Researcher: The target is a Helicobacter Mor transcription activator domain-containing protein, or possibly one domain of it: MRGVLKEICESYKEGMSWEKICKKYGGVNIYVPKVIPSVREQILEEYNGYNKVFLAHKYNLSVRSVEKIVREWNRNSLS

The starting antibody Fv, numbered sequentially along each chain, is: VH: QVQLVQSGAEVKKPGSSVKVSCKASGYTFSRFAHNWVRQAPGQGLEWMGRVILYFDRLDYAEKFKKRVTITADKSTSTAYMELSSLRSEDTAVYYCARSQGPLNPFDYWGQGTLVTVSS VL: EIVLTQSPDFQSVTPKEKVTITCSANSAVDLIYWYQQKPDQSPKLWVHGNTNLASGVPSRFSGSGSGTDFTLTINSLEAEDAATYYCHHIDLYSATFGGGTKVEIK

Structure prediction before any mutation:
């Protein structure tokens, strides 16, 4: 999904006409993010309590780094 | 201590709208997701949607997406759920519940708000 | 969309007997959660991550399962365990509950 938006933008920059863009990509629903999330925010969004190792692999971080992100989140979320 | 306090019971006519509030205390409101779940009398739990302030995100169950609006006010630490075009089958107890992020369980629940839709 | 089917809908069980509640998903899921709800009360998180008892939950409760089939077990039913139990699955953009299993003391 992220790749389709980028592909459209790059095609337009390279001079593809609006008509050609509509013929190639028309009728496709795409997600347009407001902001590209930081790796920290992506990890927190996907964290389920049991997937620190999976997230470390996915984002090319140590498990210790993921644990630190989650620990800091838990601490800052308590009043 | 963590607490979610909901607005009081309401009696509504079919076709009207209801807005239920959920005031949070004892935690950093903007760092948690706030879910809405309803339960018709004698029936099971039904997830309606959530607001996730940290990620500036709203998720709605497909069943309710055209009639439900979920909002939050950071300054008052209050989440809201508004259900429009009420029908008799919308008679239920409406709960708010928090979760840390979108994939976390609902660890604290409000006391529930009975909404009765009758002619 | 994940659909959770609980079985049985209702069971009436003699005290001290074993209670088994099942939750079946229409496709594989990594995690489910269990909630206990007593009459006129809000649900309480009871088991998280398939097997982990929430704080204060008696050791007579256990959760098990993986893939599509998950179980909540009460190995020796006590009077205070009479309640409705719900399984719960959470996706990145949605959540769903099972239909519930009501447990009564016979």
């Amino acid at each position: 999904m992220r790749g389709v938006l980028k592909e459209i933008c790059e095609s337009y920059k390279e001079g593809m006409s609006w008509e050609k863009i509509c013929k190639k990509y028309g009728g496709v629903n795409i997600y347009v993010p407001k902001v590209i999330p930081s790796v920290r925010e992506q990890i927190l969004e996907e964290y389920n309590g049991y997937n620190k190792v999976f997230l470390a692999h996915k984002y090319n971080l140590s498990v210790r780094s993921v644990e630190k992100i989650v620990r800091e989140w838990n601490r800052n979320s308590l009043s | 201590q963590v607490q979610l306090v909901q607005s009081g019971a309401e009696v509504k006519k079919p076709g009207s709208s209801v807005k239920v509030s959920c005031k949070a205390s004892g935690y950093t409101f903007s760092r948690f997701a706030h879910n809405w779940v309803r339960q018709a009398p004698g029936q099971g739990l039904e997830w309606m949607g959530r607001v996730i302030l940290y990620f500036d995100r709203l998720d709605y169950a497909e069943k309710f997406k055209k009639r439900v609006t979920i909002t939050a006010d950071k300054s008052t630490s209050t989440a809201y759920m508004e259900l429009s075009s009420l029908r008799s089958e919308d008679t239920a107890v409406y709960y708010c519940a928090r979760s840390q992020g979108p994939l976390n369980p609902f660890d604290y629940w409000g006391q529930g708000t009975l909404v009765t839709v009758s002619s | 969309e994940i659909v959770l089917t609980q079985s049985p809908d209702f069971q009436s069980v003699t005290p001290k007997e074993k209670v088994t509640i099942t939750c079946s998903a229409n496709s594989a899921v990594d995690l489910i959660y269990w909630y206990q709800q007593k009459p006129d009360q809000s649900p309480k998180l009871w088991v998280h991550g398939n097997t982990n008892l929430a704080s204060g939950v008696p050791s007579r409760f256990s959760g098990s399962g993986s893939g599509t089939d998950f179980t909540l077990t009460i190995n020796s039913l006590e009077a205070e365990d009479a309640a409705t139990y719900y399984c719960h699955h959470i996706d990145l953009y949605s959540a769903t509950f099972g239909g519930g299993t009501k447990v009564e003391i016979k």

What is the site like?

Modeller: It includes target E41, L44, E45, E46, W73, N74, N76 and S77 in helices, with Y47 to Y50, L78 and S79 in loops. Every structure and outcome here is computed, with binding judged from predicted interfaces rather than measured.

Researcher: What does heavy G101->L in CDR-H3 do?

Modeller: It is expected to help, and becomes the reference. The starting antibody has no reliable pose, whereas the leucine settles against target L44, Y47 and W73. It probably supplies the hydrophobic bulk that glycine lacks.

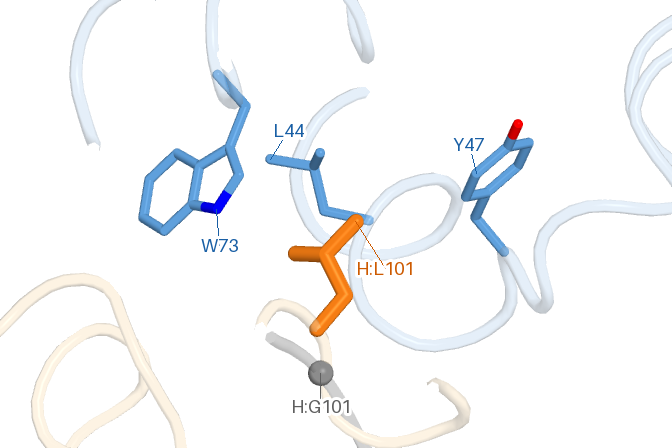
Heavy G101->L beside target L44, Y47 and W73, with the old residue gray, the new orange and the target blue. Dashes in these pictures mark polar contacts in a single prediction; the description keeps to bonds found in a majority of the models.

Researcher: And heavy L103->Y, in the same loop?

Modeller: That variant is predicted to bind worse. Leucine rests against target E46 and N48, and with tyrosine the pose becomes uncertain. The ring may be too large.

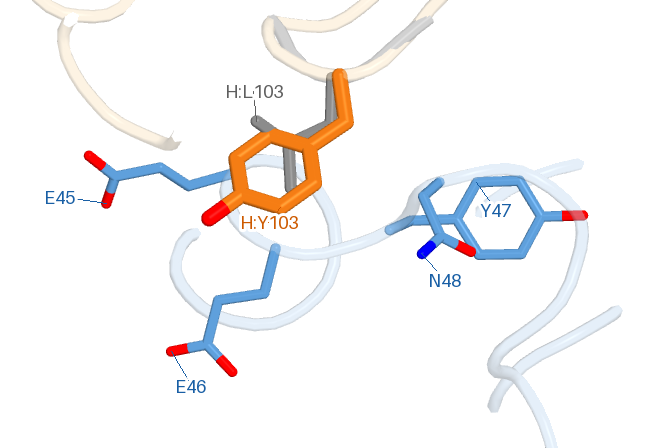
Heavy L103->Y with target E45, E46, Y47 and N48.

Researcher: How about light N52->V in CDR-L2?

Modeller: Predicted affinity stays about level, so the reference stands. Valine trades a hydrogen bond to target Y50 for packing against it, and either seems acceptable.

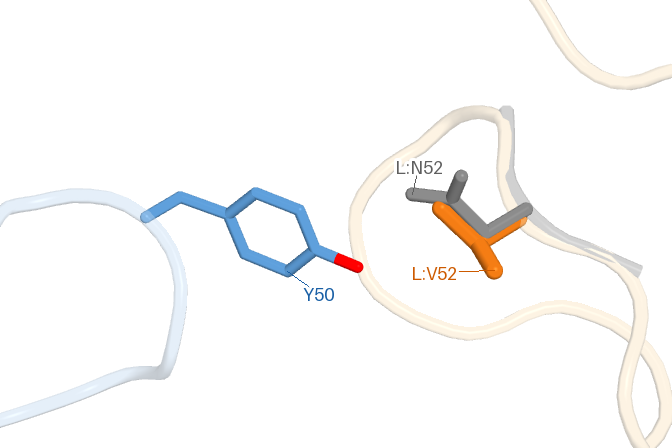
Light N52->V with target Y50, the old binder overlaid on the new pose.

Researcher: What happens with heavy L103->G?

Modeller: It is expected to hurt. The side chain that meets target E46 and N48 is gone, and no dependable pose remains. Taken with tyrosine, this suggests the spot suits a medium-sized aliphatic group.

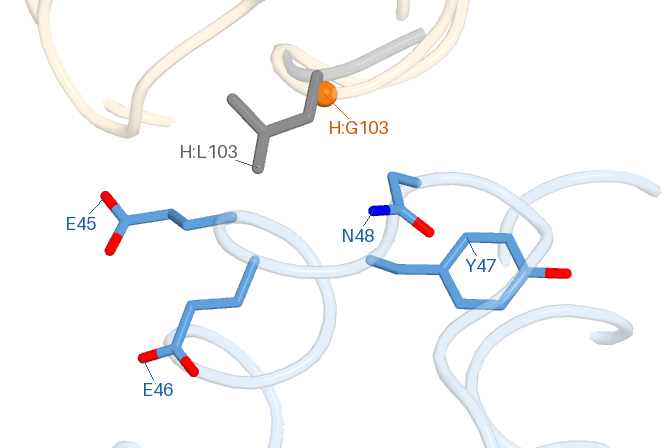
Heavy L103->G with target E45, E46, Y47 and N48.

Researcher: And heavy T28->Y with R31->D, both in CDR-H1?

Modeller: The pair is expected to reduce affinity, and leaves the pose uncertain. Heavy T28 only grazes target N76 to S79, while heavy R31 lies against W73, N76 and S77 and hydrogen-bonds to the N76 backbone. A short, acidic aspartate may not replace that, but neither mutation can be blamed separately.

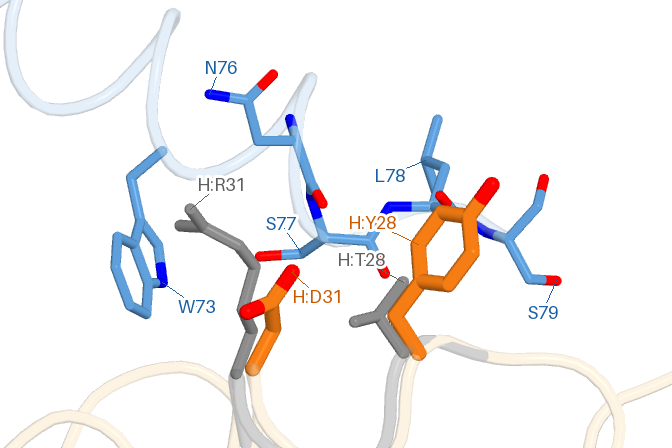
Heavy T28->Y and R31->D with target W73 and N76 to S79, the variant overlaid on the earlier pose.

Researcher: What about heavy L101->S?

Modeller: This is expected to be a weaker binder. As with glycine, there is no trustworthy pose. Small, polar serine presumably cannot cover target L44, Y47 and W73 as leucine does.

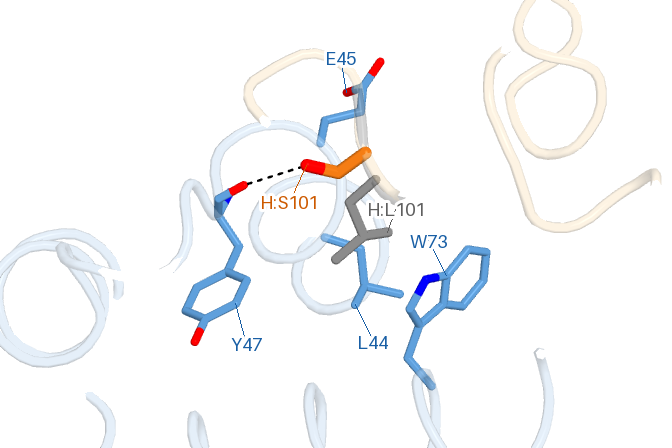
Heavy L101->S with target L44, E45, Y47 and W73.

Researcher: Take light L31->M in CDR-L1 together with light N52->D.

Modeller: Little change in binding is predicted, and neither is kept. Methionine touches target N48 and Y50 just as leucine does, and aspartate preserves the hydrogen bond to Y50.

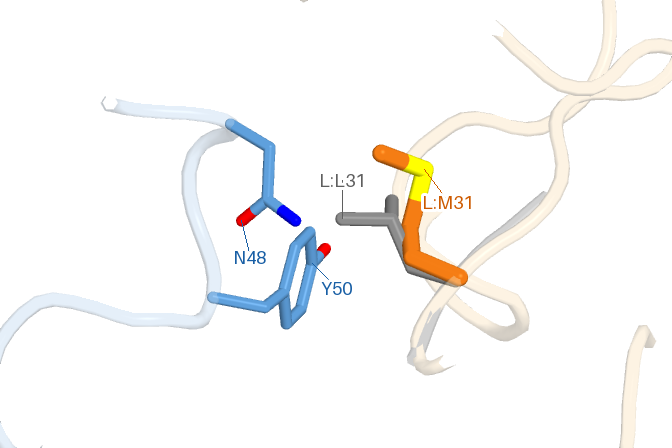
Light L31->M with target N48 and Y50, the old binder overlaid on the new pose.

Researcher: What does heavy Y54->T do in CDR-H2?

Modeller: It is predicted to bind about equally well, so tyrosine stays. Both residues contact target W73. Heavy F55 also reaches W73 in this variant, and light L92 reaches target E46, without evident benefit.

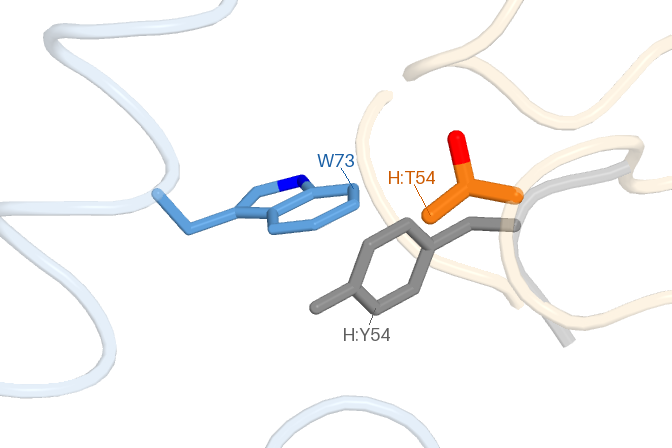
Heavy Y54->T with target W73, the old binder overlaid on the new pose.

Researcher: And heavy F32->Y in CDR-H1?

Modeller: It is expected to make little difference, and is left out. Either ring sits against target S77, and the added hydroxyl gains no hydrogen bond to the target.

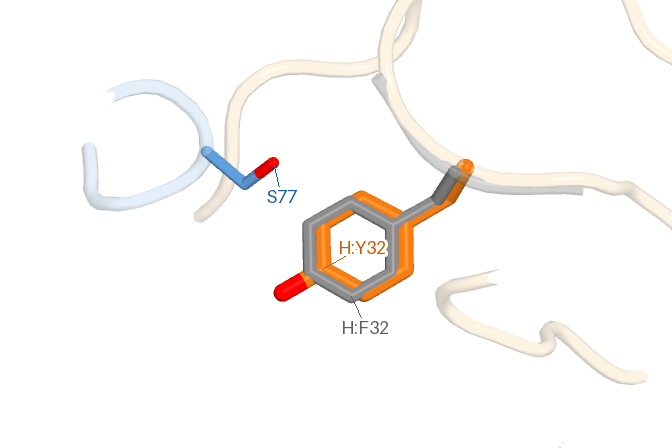
Heavy F32->Y with target S77.

Researcher: How does heavy P102->I fare in CDR-H3?

Modeller: Expected affinity is much the same, and proline stays. Isoleucine keeps the packing on target E45, so proline's ring seems dispensable. Light Y33 loses its hydrogen bond to the target N48 backbone at no apparent cost.

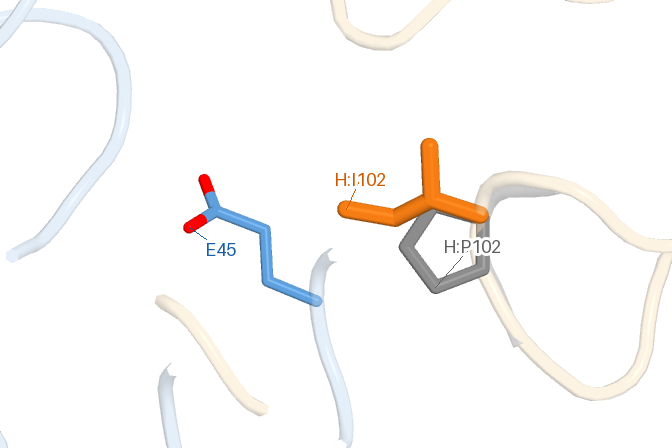
Heavy P102->I with target E45, the old binder overlaid on the new pose.

Researcher: What of heavy G26->R in CDR-H1?

Modeller: The prediction is essentially unchanged, as is the reference. Glycine's backbone hydrogen-bonds to target S79, while arginine makes no lasting contact. That bond to the chain's end probably matters little.

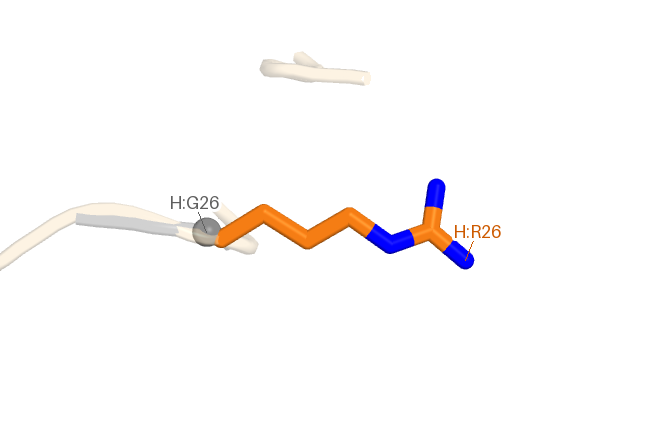
Heavy G26->R, with the old binder overlaid on the new pose and no target residue close enough to draw.

Researcher: And heavy Q100->L in CDR-H3?

Modeller: This mutation is expected to enhance affinity, and joins the reference. Glutamine touches and hydrogen-bonds to target N74, whereas leucine lies against W73. Heavy F55 also meets W73, while heavy R31 loses its bond to the target N76 backbone. Covering the large tryptophan ring plausibly outweighs the lost polar contacts.

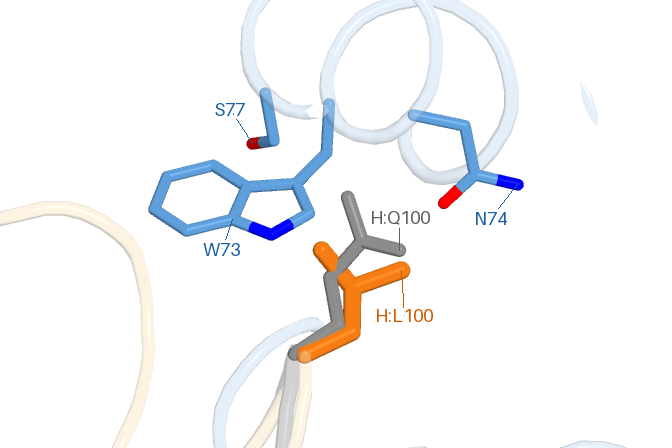
Heavy Q100->L with target W73, N74 and S77, the old binder overlaid on the new pose.

Researcher: What about heavy N104->L, further along that loop?

Modeller: The variant is predicted to bind better, and is carried forward. A hydrogen bond to the target Y47 backbone gives way to packing on Y47 and N48. Heavy T28 now rests on target S77, and the heavy L100 backbone hydrogen-bonds to W73. The leucine may seat the whole loop more snugly.

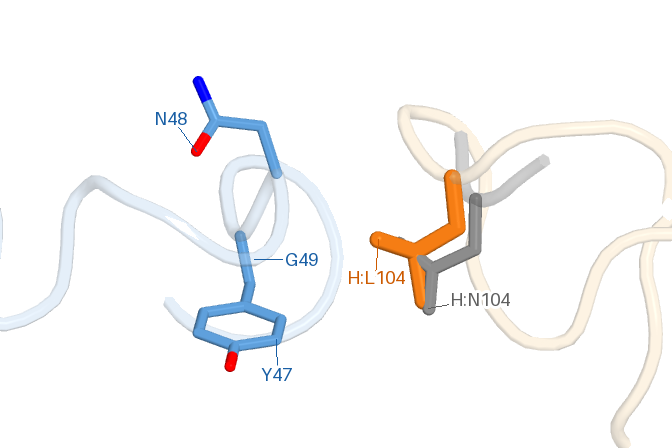
Heavy N104->L with target Y47, N48 and G49.

Researcher: And heavy I52->F with L58->T, both in CDR-H2?

Modeller: Together they are expected to give a stronger binder, which becomes the reference. Phenylalanine reaches target W73, where isoleucine has no stable contact, and threonine gives up leucine's packing on target I30 and Y31. Heavy F32 gains target L78, heavy Y54 touches and hydrogen-bonds to E41, and heavy T28 stops packing on S77. Aromatic contact with W73 may contribute, but the two mutations share the result.

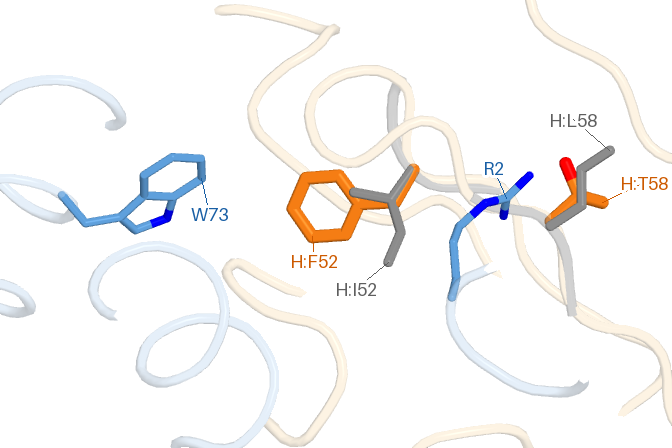
Heavy I52->F and L58->T with target R2 and W73, the old binder overlaid on the new pose.

Researcher: What does heavy P102->K do?

Modeller: It is expected to hurt, and is dropped. Lysine replaces proline's packing on target E45 with a salt bridge, so the contacts alone don't explain the loss. Since isoleucine is tolerated earlier, the cost may lie in partly burying a charge.

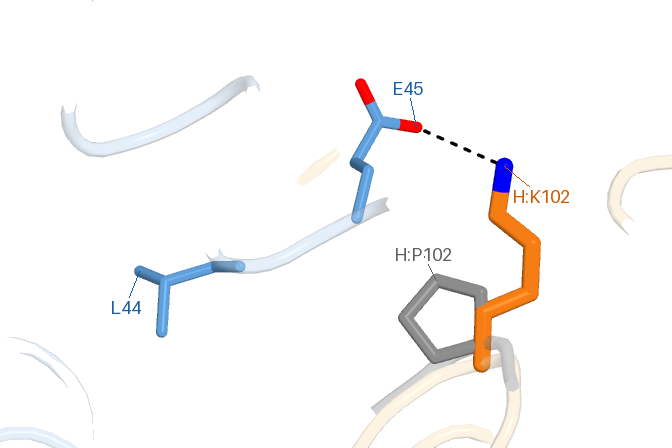
Heavy P102->K with target L44 and E45.

Researcher: Which design comes out best overall?

Modeller: The one with heavy I52->F, L58->T, Q100->L, G101->L and N104->L. It has a confidently modelled interface and is predicted to bind far better than the start: VH: QVQLVQSGAEVKKPGSSVKVSCKASGYTFSRFAHNWVRQAPGQGLEWMGRVFLYFDRTDYAEKFKKRVTITADKSTSTAYMELSSLRSEDTAVYYCARSLLPLLPFDYWGQGTLVTVSS VL: EIVLTQSPDFQSVTPKEKVTITCSANSAVDLIYWYQQKPDQSPKLWVHGNTNLASGVPSRFSGSGSGTDFTLTINSLEAEDAATYYCHHIDLYSATFGGGTKVEIK

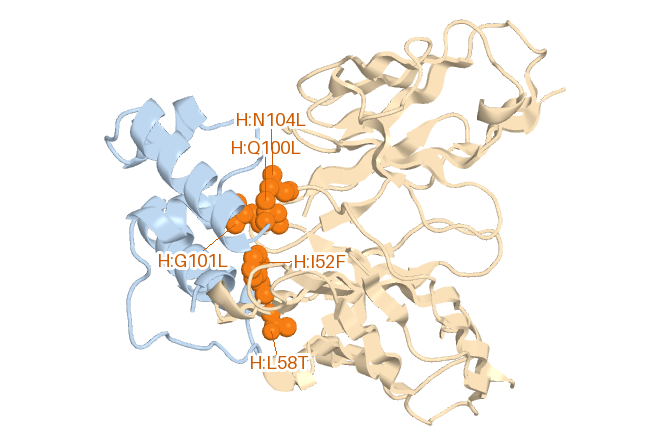
The final complex, with the target pale blue, the binder pale orange and the changed side chains as orange spheres.

Researcher: So what does this target want from a binder?

Modeller: The predictions favor hydrophobic cover around target W73, from leucines at heavy 100 and 101 and aromatics at heavy 52, 54 and 55, though threonine is tolerated at 54 in an earlier design. They also favor leucines at heavy 103 and 104 against target E46, Y47 and N48, and a nonpolar heavy 102 against E45.

Polar contacts border this core. Heavy R31 hydrogen-bonds to target S77, heavy Y54 to E41, and heavy R57 forms a salt bridge with E45, despite lying near the like-charged R2. Light D30 and Y33 bond to target N48, and light H48 and N52 to Y50, with some freedom at light 31 and 52.

The predictions argue against glycine or serine at heavy 101, glycine or tyrosine at heavy 103, lysine at heavy 102, and combining heavy Y28 with D31.